Researcher: The target is the regulatory protein Spx from Erysipelotrichales, and the site is a mostly helical surface with adjoining loops. The binder is a nanobody.

Target sequence: MVKIYTSPGSQSSRKAINWFKENNIPYNEKNIVSTPLEDSDILEIFKRSENGTEDFISTRSKVINETKVDIDSMSLNELMRFIKNNPTVLKRPIMIDDRRFQVGYNAEEIRSFIPR

Starting nanobody: QLQLVESGGGLVQPGGSLRLSCEASGFTFSDAFMGWYRQAPGKQRELVAFIDDYGSTDYADSVKGRFTISRDNAKNTVYLQMNSLRPEDTAIYYCAAFARVDSRLRFYWGKGTPVTVSS

Predicted structure:
Amino acid sequence: MVKIYTSPGSQSSRKAINWFKENNIPYNEKNIVSTPLEDSDILEIFKRSENGTEDFISTRSKVINETKVDIDSMSLNELMRFIKNNPTVLKRPIMIDDRRFQVGYNAEEIRSFIPR
Amino acid sequence: QLQLVESGGGLVQPGGSLRLSCEASGFTFSDAFMGWYRQAPGKQRELVAFIDDYGSTDYADSVKGRFTISRDNAKNTVYLQMNSLRPEDTAIYYCAAFARVDSRLRFYWGKGTPVTVSS
Repeated sequence: MVKIYTSPGSQSSRKAINWFKENNIPYNEKNIVSTPLEDSDILEIFKRSENGTEDFISTRSKVINETKVDIDSMSLNELMRFIKNNPTVLKRPIMIDDRRFQVGYNAEEIRSFIPR
Repeated sequence: QLQLVESGGGLVQPGGSLRLSCEASGFTFSDAFMGWYRQAPGKQRELVAFIDDYGSTDYADSVKGRFTISRDNAKNTVYLQMNSLRPEDTAIYYCAAFARVDSRLRFYWGKGTPVTVSS
């Protein structure tokens, strides 16, 4: 089952959801604005990231630009709390299943989710 | 270098108890999040319990009220107390560590300790 983290107003999130619907691929959507992220959500994202925060944190997000916070200097605890308090710092969509982790919509890469 | 060594697994009857231990070395234990995952035959590894660097805990719904995670930073050890064990708790239990080193996220597994719950 593919889990997809989305937000309102994200065109990339809508494109991804429409692609999964059109291809009849089962998924569970979590709207990160209306539904709080749990520790398990963030730990899975941490586990799957290969390059650290640049894989999943948008440095263009409002809170980062306005506060000038240095996420690279945060402890692991501070980072988890920061994301839970400011879920819109996450890049969207984030798509996860047992074998795949993809951040952002890419029409070519998303095809890796087609069952074999 | 970095090591996670689990112990305390074994065979136990339903309703019984086991206490798993995981001794860690090669990283700053007090700064790490520690956790226990399990993998039953034919299933994926799943998070069972986790404890952050301040001692705050969280549990999978299937084990809440029966399992307790704790840590002893002086001994670089994390524990999982498993009570009221059921056959569906049968799995290999893996110690895990989440650490941040030089701004990078690092995730480590132990080798696992088997737990069998059966009559």

Modeller: Every structure and binding outcome here is computed, and nothing is measured. Numbering runs sequentially along each chain, without an antibody scheme, and all mutations are in the binder.

Researcher: Phe33 in CDR1 rests against the target's Leu43, Leu76, Asn77 and Met80. For binding, is phenylalanine 33 to tyrosine an upgrade or a downgrade?

Modeller: A large predicted downgrade, with no reliable placement on the target. The added hydroxyl probably sits poorly in this mostly nonpolar patch.

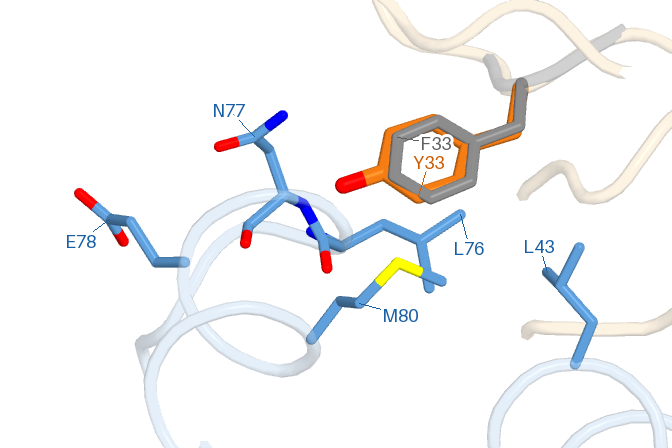
Phenylalanine 33 to tyrosine, with the old side chain gray, the new one orange, and target residues including Leu43, Leu76 and Met80 blue. Each close-up shows one of several predicted models, with close polar atoms joined by dashes; the discussion ignores those that don't recur across predictions.

Researcher: Phe50 in CDR2 shares the target's Leu43 with Phe33. Would phenylalanine 33 to glutamine plus phenylalanine 50 to asparagine leave binding unaffected?

Modeller: No, predicted binding drops sharply, and the complex becomes uncertain. Polar amides are likely poor cover for the target's leucine, though their separate effects are unknown.

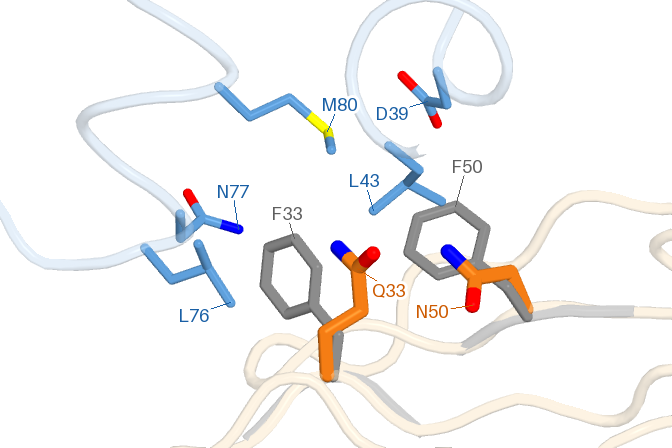
Phenylalanine 33 to glutamine and phenylalanine 50 to asparagine, near target Leu43, Leu76 and Met80.

Researcher: Leu105 in CDR3 lies against the target's Phe46 and Phe56. Does leucine 105 to glutamate improve binding?

Modeller: No, it makes modelled binding much worse, leaving no dependable pose. Burying a negative charge against two aromatic rings is probably costly.

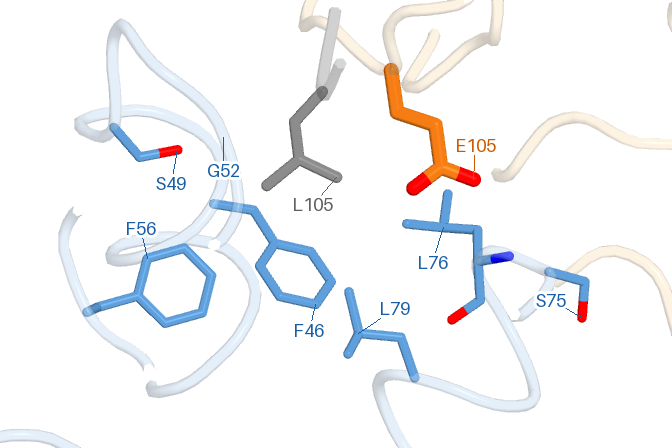
Leucine 105 to glutamate, near target Phe46 and Phe56.

Researcher: Asp53 in CDR2 hydrogen-bonds to the target's Asn77. Is aspartate 53 to glycine a step up or down?

Modeller: A step down in the prediction, with the binding geometry unclear. Glycine has no side chain to make that bond and may also loosen the loop.

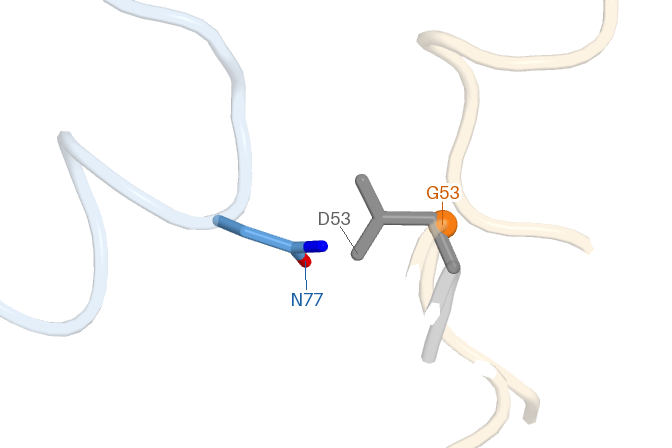
Aspartate 53 to glycine, beside target Asn77.

Researcher: Its neighbor Tyr54 leans on the same asparagine. Is it true that tyrosine 54 to aspartate makes no difference?

Modeller: No, binding is expected to fall, and the nanobody's placement is doubtful. Aspartate offers less surface than the ring and adds a charge beside the binder's Asp52 and Asp53, either of which could hurt.

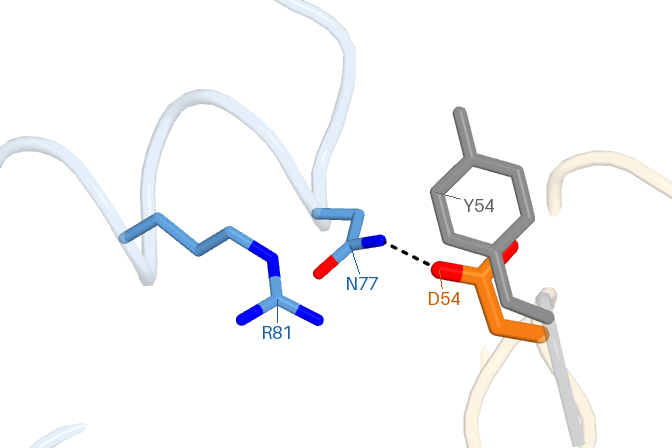
Tyrosine 54 to aspartate, near target Asn77 and Arg81.

Researcher: Back at the ring covering the target's Leu43, Leu76 and Met80, does phenylalanine 33 to valine help?

Modeller: No, computed binding is far worse, and no convincing complex forms. Valine is nonpolar but probably too short to span the patch.

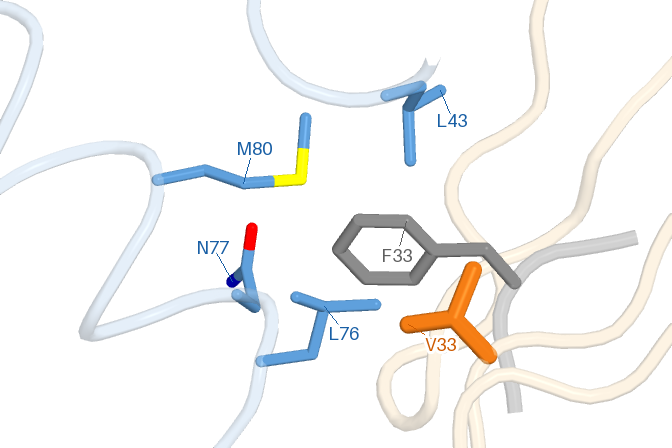
Phenylalanine 33 to valine, facing target Leu43, Leu76 and Met80.

Researcher: Take phenylalanine 33 to leucine with phenylalanine 50 to leucine, replacing two rings that meet the target's Leu43. Is that variant an upgrade or a downgrade?

Modeller: A steep predicted downgrade, without a trustworthy pose. Hydrophobicity alone seems insufficient, and ring size or flatness may matter at one or both positions.

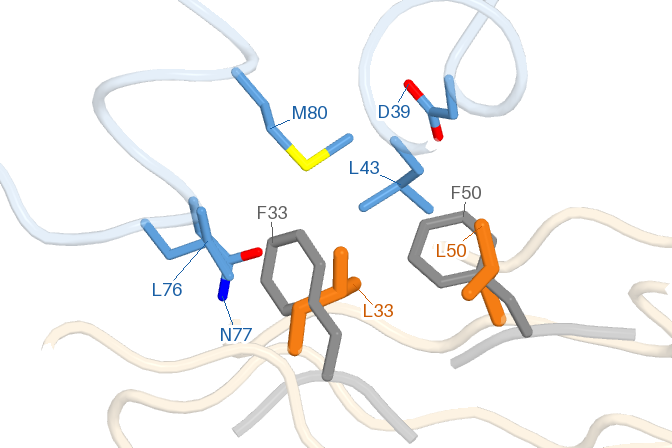
Phenylalanines 33 and 50 to leucine, around target Leu43, Leu76 and Met80.

Researcher: In CDR3, Leu105 touches the target's Phe46 and Phe56, and Phe107 touches its Lys47. Would leucine 105 to isoleucine with phenylalanine 107 to tryptophan leave binding unchanged?

Modeller: No, predicted binding rises greatly, and this variant becomes the current lead. The pose shifts. Ile105 sits against the target's Thr53 and Leu76 and forms a backbone-to-backbone hydrogen bond with Thr53. Trp107 keeps the lysine contact and hydrogen-bonds to the target backbone at Phe46 and Lys47.

Elsewhere, the binder's Phe33 gains target Phe46, while its Leu47 and Phe50 reach target Lys47. Its Phe33 and Tyr54 stop packing against target Asn77, as does its Gln44 against target Asp98. Tryptophan's ring NH, a donor that phenylalanine lacks, may anchor the new arrangement, but neither mutation can take the credit alone.

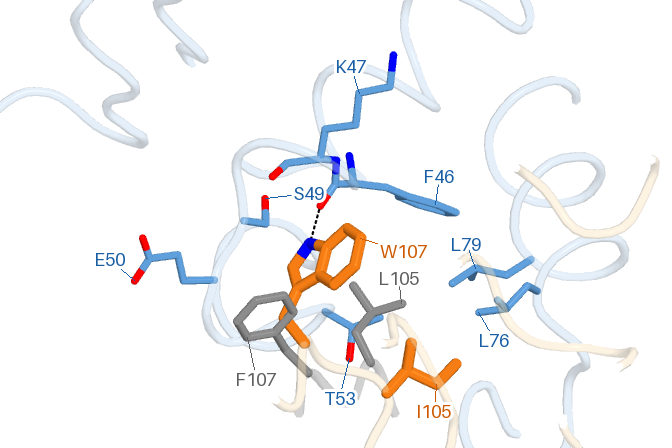
Leucine 105 to isoleucine and phenylalanine 107 to tryptophan, with target Phe46, Lys47, Thr53 and Leu76.

Researcher: In the current lead, Arg100 in CDR3 hydrogen-bonds to the target backbone at Ile71, Asp72 and Met74, and lies along Asp72 and Ser73. Does arginine 100 to tyrosine improve binding?

Modeller: No, it is predicted to be much worse, with no settled pose. Arginine can donate hydrogen bonds to several carbonyls at once, which a single hydroxyl probably cannot replace.

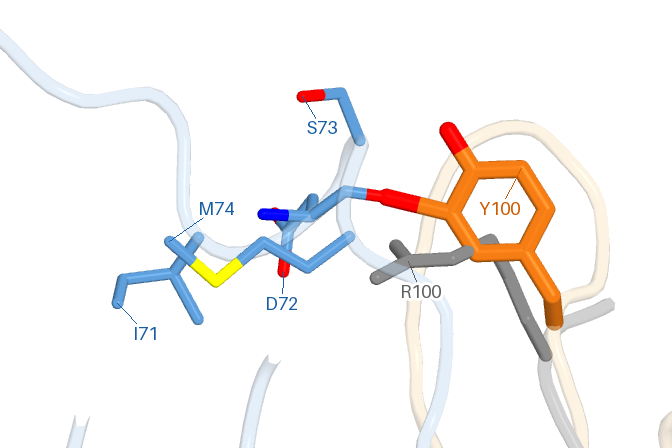
Arginine 100 to tyrosine, beside target Ile71, Asp72, Ser73 and Met74.

Researcher: Trp107 holds the target backbone at Phe46 and Lys47. Is tryptophan 107 to arginine a gain or a loss?

Modeller: A heavy loss in modelled binding, and the interface is unresolved. Arginine has donors too, but it lacks the broad ring and may be repelled by the target's Lys47.

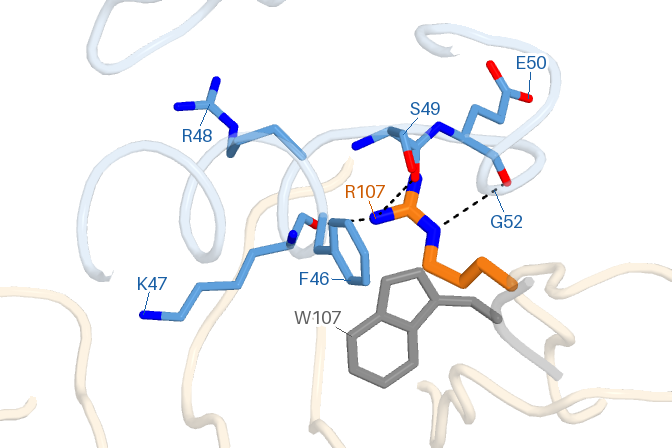
Tryptophan 107 to arginine, near target Phe46, Lys47 and Glu50.

Researcher: Both Arg100 and Trp107 bond to the target's backbone. Is binding unaffected by arginine 100 to glycine together with tryptophan 107 to phenylalanine?

Modeller: No, computed binding falls steeply, with no credible docking. Both side chains lose their donors, a plausible cause, although this pairing cannot tell us what restoring phenylalanine costs by itself.

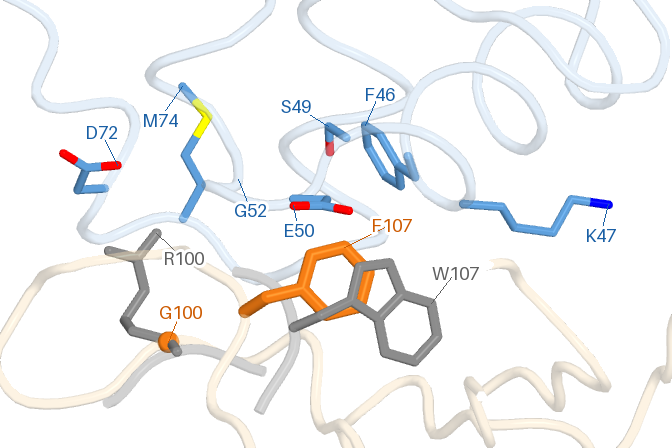
Arginine 100 to glycine and tryptophan 107 to phenylalanine, with target Phe46, Lys47, Asp72 and Met74.

Researcher: Phe98 in CDR3 contacts the target's Phe46, Gly52 and Leu76. Does phenylalanine 98 to leucine strengthen binding?

Modeller: No, it weakens predicted binding. Leu98 keeps the target's Phe46 and Leu76 but misses Gly52. The binder's Ser103 gains target Asp72, while its Phe33 loses target Phe46 and its Trp109 loses target Glu50. The smaller side chain seems to fill this space less well.

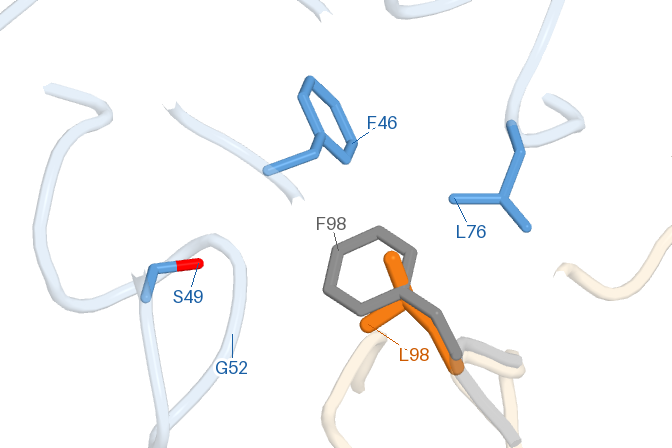
Phenylalanine 98 to leucine, among target Phe46, Gly52 and Leu76.

Researcher: Arg100 grips the target backbone around Asp72, and Ile105 meets the target's Thr53 and Leu76. Is arginine 100 to leucine plus isoleucine 105 to glutamine an upgrade or a downgrade?

Modeller: A major downgrade as modelled, too uncertain in pose to assign contacts. Leucine's side chain cannot hydrogen-bond, and glutamine brings a polar group toward a target leucine. Either could be responsible.

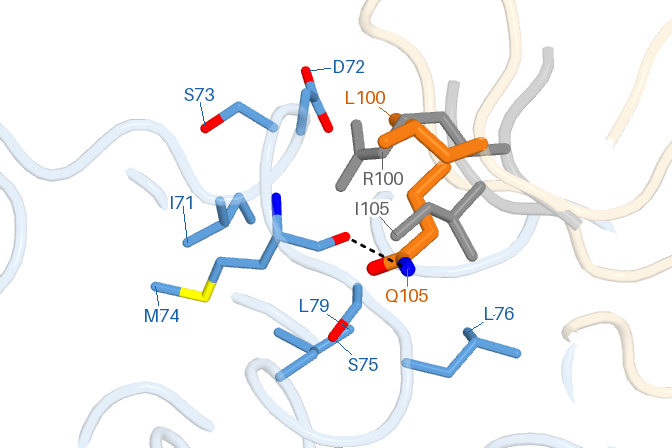
Arginine 100 to leucine and isoleucine 105 to glutamine, near target Asp72, Met74 and Leu76.

Researcher: Phe50 now rests on the target's Lys47, with Arg100 on the backbone near target Asp72. Would phenylalanine 50 to tryptophan and arginine 100 to methionine leave binding as it is?

Modeller: No, a large drop is predicted, and no clear binding mode emerges. Methionine is long but lacks arginine's donors, which may be explanation enough. The larger ring's own effect is unknown.

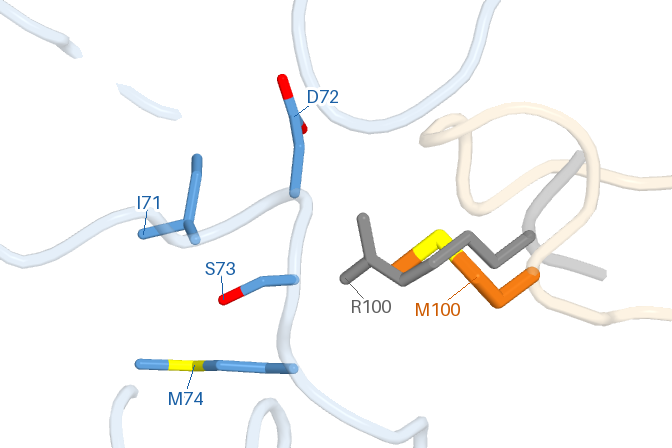
Arginine 100 to methionine, beside target Ile71, Asp72 and Met74.

Researcher: Arg104 in CDR3 forms a salt bridge with the target's Glu54. Does arginine 104 to isoleucine improve binding?

Modeller: No, expected binding is worse. Ile104 makes no lasting contact with the target, so the missing charge pair is the likely cause.

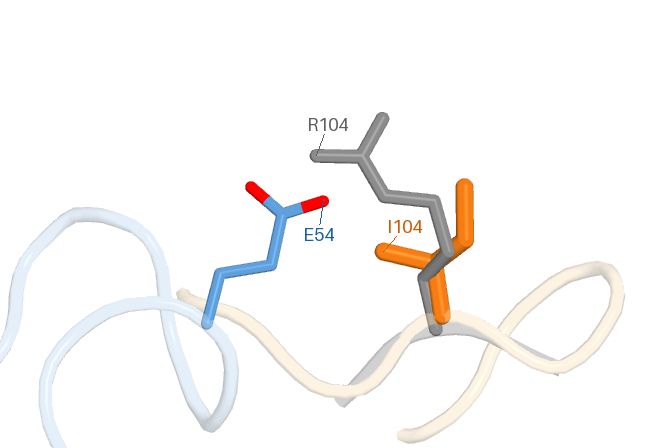
Arginine 104 to isoleucine, opposite target Glu54.

Researcher: Asp31 in CDR1 only grazes the target's Leu76, while Phe98 sits against its Phe46, Gly52 and Leu76. Is aspartate 31 to threonine with phenylalanine 98 to serine a step up or down?

Modeller: A predicted step down. Thr31 has no stable partner, and Ser98 just brushes target Phe46 and Leu76. The pose shifts: the binder's Phe33 trades target Phe46 for Asn77, its Leu47 and Phe50 leave target Lys47, and its Gln44 returns to target Asp98. Losing the ring would fit the leucine result at 98, though Thr31 may contribute.

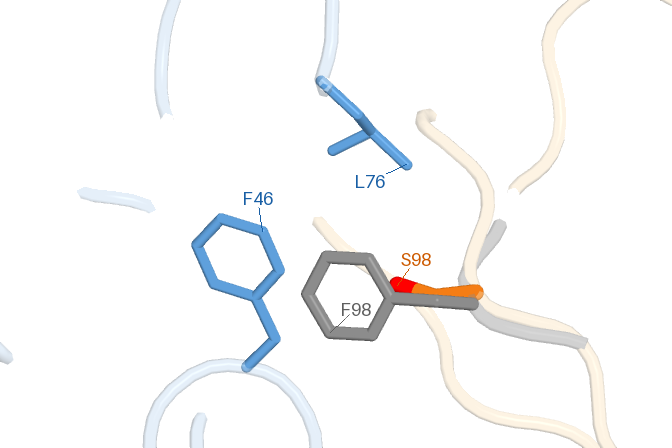
Phenylalanine 98 to serine, near target Phe46 and Leu76.

Researcher: Asp52 in CDR2 has no consistent target contact in the current lead. Is it true that aspartate 52 to threonine would leave binding unaffected?

Modeller: No, predicted binding rises, and Thr52 joins Ile105 and Trp107 in the current lead. It packs against the target's Leu43. A neutral side chain with a methyl group probably suits the edge of this nonpolar patch better than a carboxylate does.

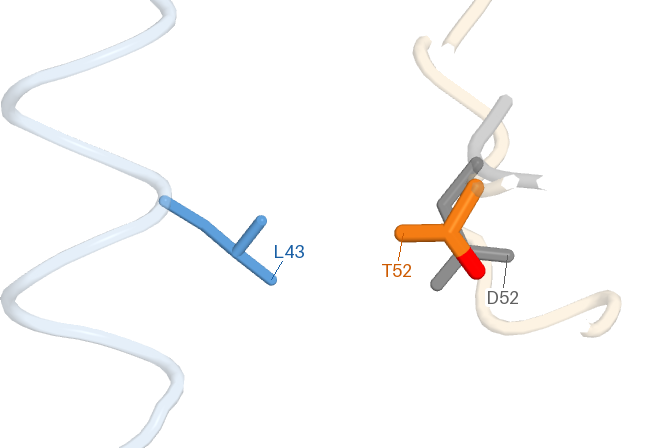
Aspartate 52 to threonine, beside target Leu43.

Researcher: Here Arg104 pairs with the target's Glu54, and Trp107 bonds to its Phe46 backbone and covers its Lys47. Does arginine 104 to lysine with tryptophan 107 to glutamine help?

Modeller: No, modelled binding is far worse. Lys104 loses the salt bridge and only skims target Asp72, while Gln107 rests on target Glu50. The binder's Phe98 gains target Phe56, but its Phe50 loses target Leu43, and its Arg100 loses the bond to target Ile71 and packing against Asp72. Keeping a charge and a donor seems insufficient without the shapes that position them, though the two effects are not separated.

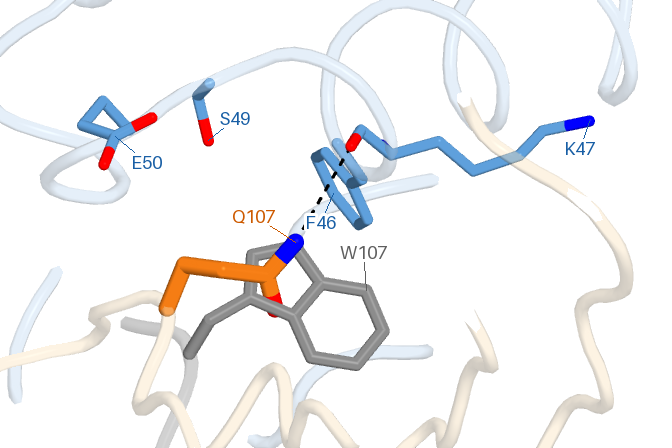
Tryptophan 107 to glutamine, near target Phe46, Lys47 and Glu50.

Researcher: Phe33 sits among the target's Leu43, Phe46, Leu76 and Met80, and Arg104 bridges to its Glu54. Is phenylalanine 33 to glutamate plus arginine 104 to tryptophan an upgrade or a downgrade?

Modeller: A severe predicted downgrade, with no reliable complex. It puts a charge in the nonpolar patch and removes a salt bridge, and both probably hurt.

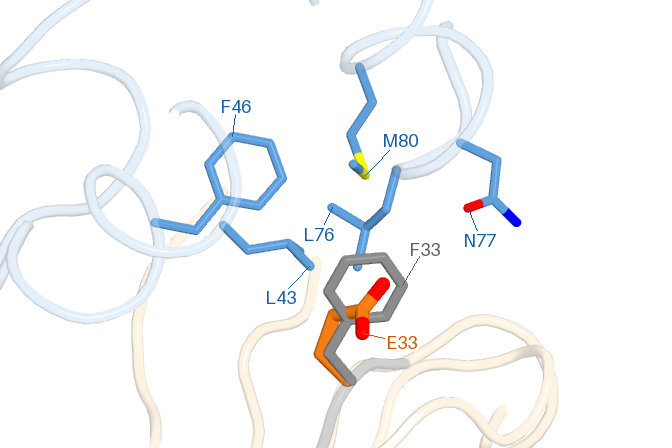
Phenylalanine 33 to glutamate, among target Leu43, Phe46, Leu76 and Met80.

Researcher: Which design is best overall?

Modeller: The one carrying aspartate 52 to threonine, leucine 105 to isoleucine and phenylalanine 107 to tryptophan. It is predicted to bind far better than the start, with a confidently modelled interface.

Its sequence: QLQLVESGGGLVQPGGSLRLSCEASGFTFSDAFMGWYRQAPGKQRELVAFITDYGSTDYADSVKGRFTISRDNAKNTVYLQMNSLRPEDTAIYYCAAFARVDSRIRWYWGKGTPVTVSS

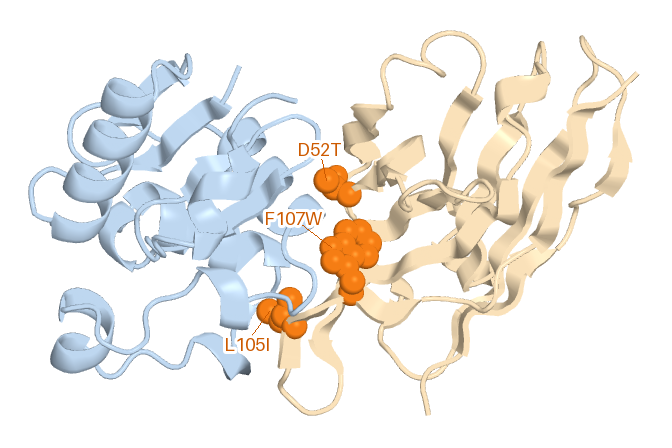
The whole final complex, with the target pale blue, the binder pale orange, and side chains that differ from the start as orange spheres.

Researcher: What does this target want from a binder?

Modeller: The predictions favor close-fitting nonpolar cover for the target's Leu43, Phe46, Leu76 and Met80. That means phenylalanine at binder positions 33 and 98, with threonine at 52 on the edge. Phe50 also packs here, but is never changed alone. Isoleucine at 105 and tryptophan at 107 are favored as a pair, combining packing with hydrogen bonds to the target backbone.

Around that core, they favor specific partners: the binder's Arg100 for the target backbone at Ile71, Asp72 and Met74, its Arg104 for target Glu54, and its Asp53 and Tyr54 for target Asn77. They argue against adding charge or polarity to the nonpolar core, even a hydroxyl at 33, against shrinking its aromatic rings, and against giving up either arginine.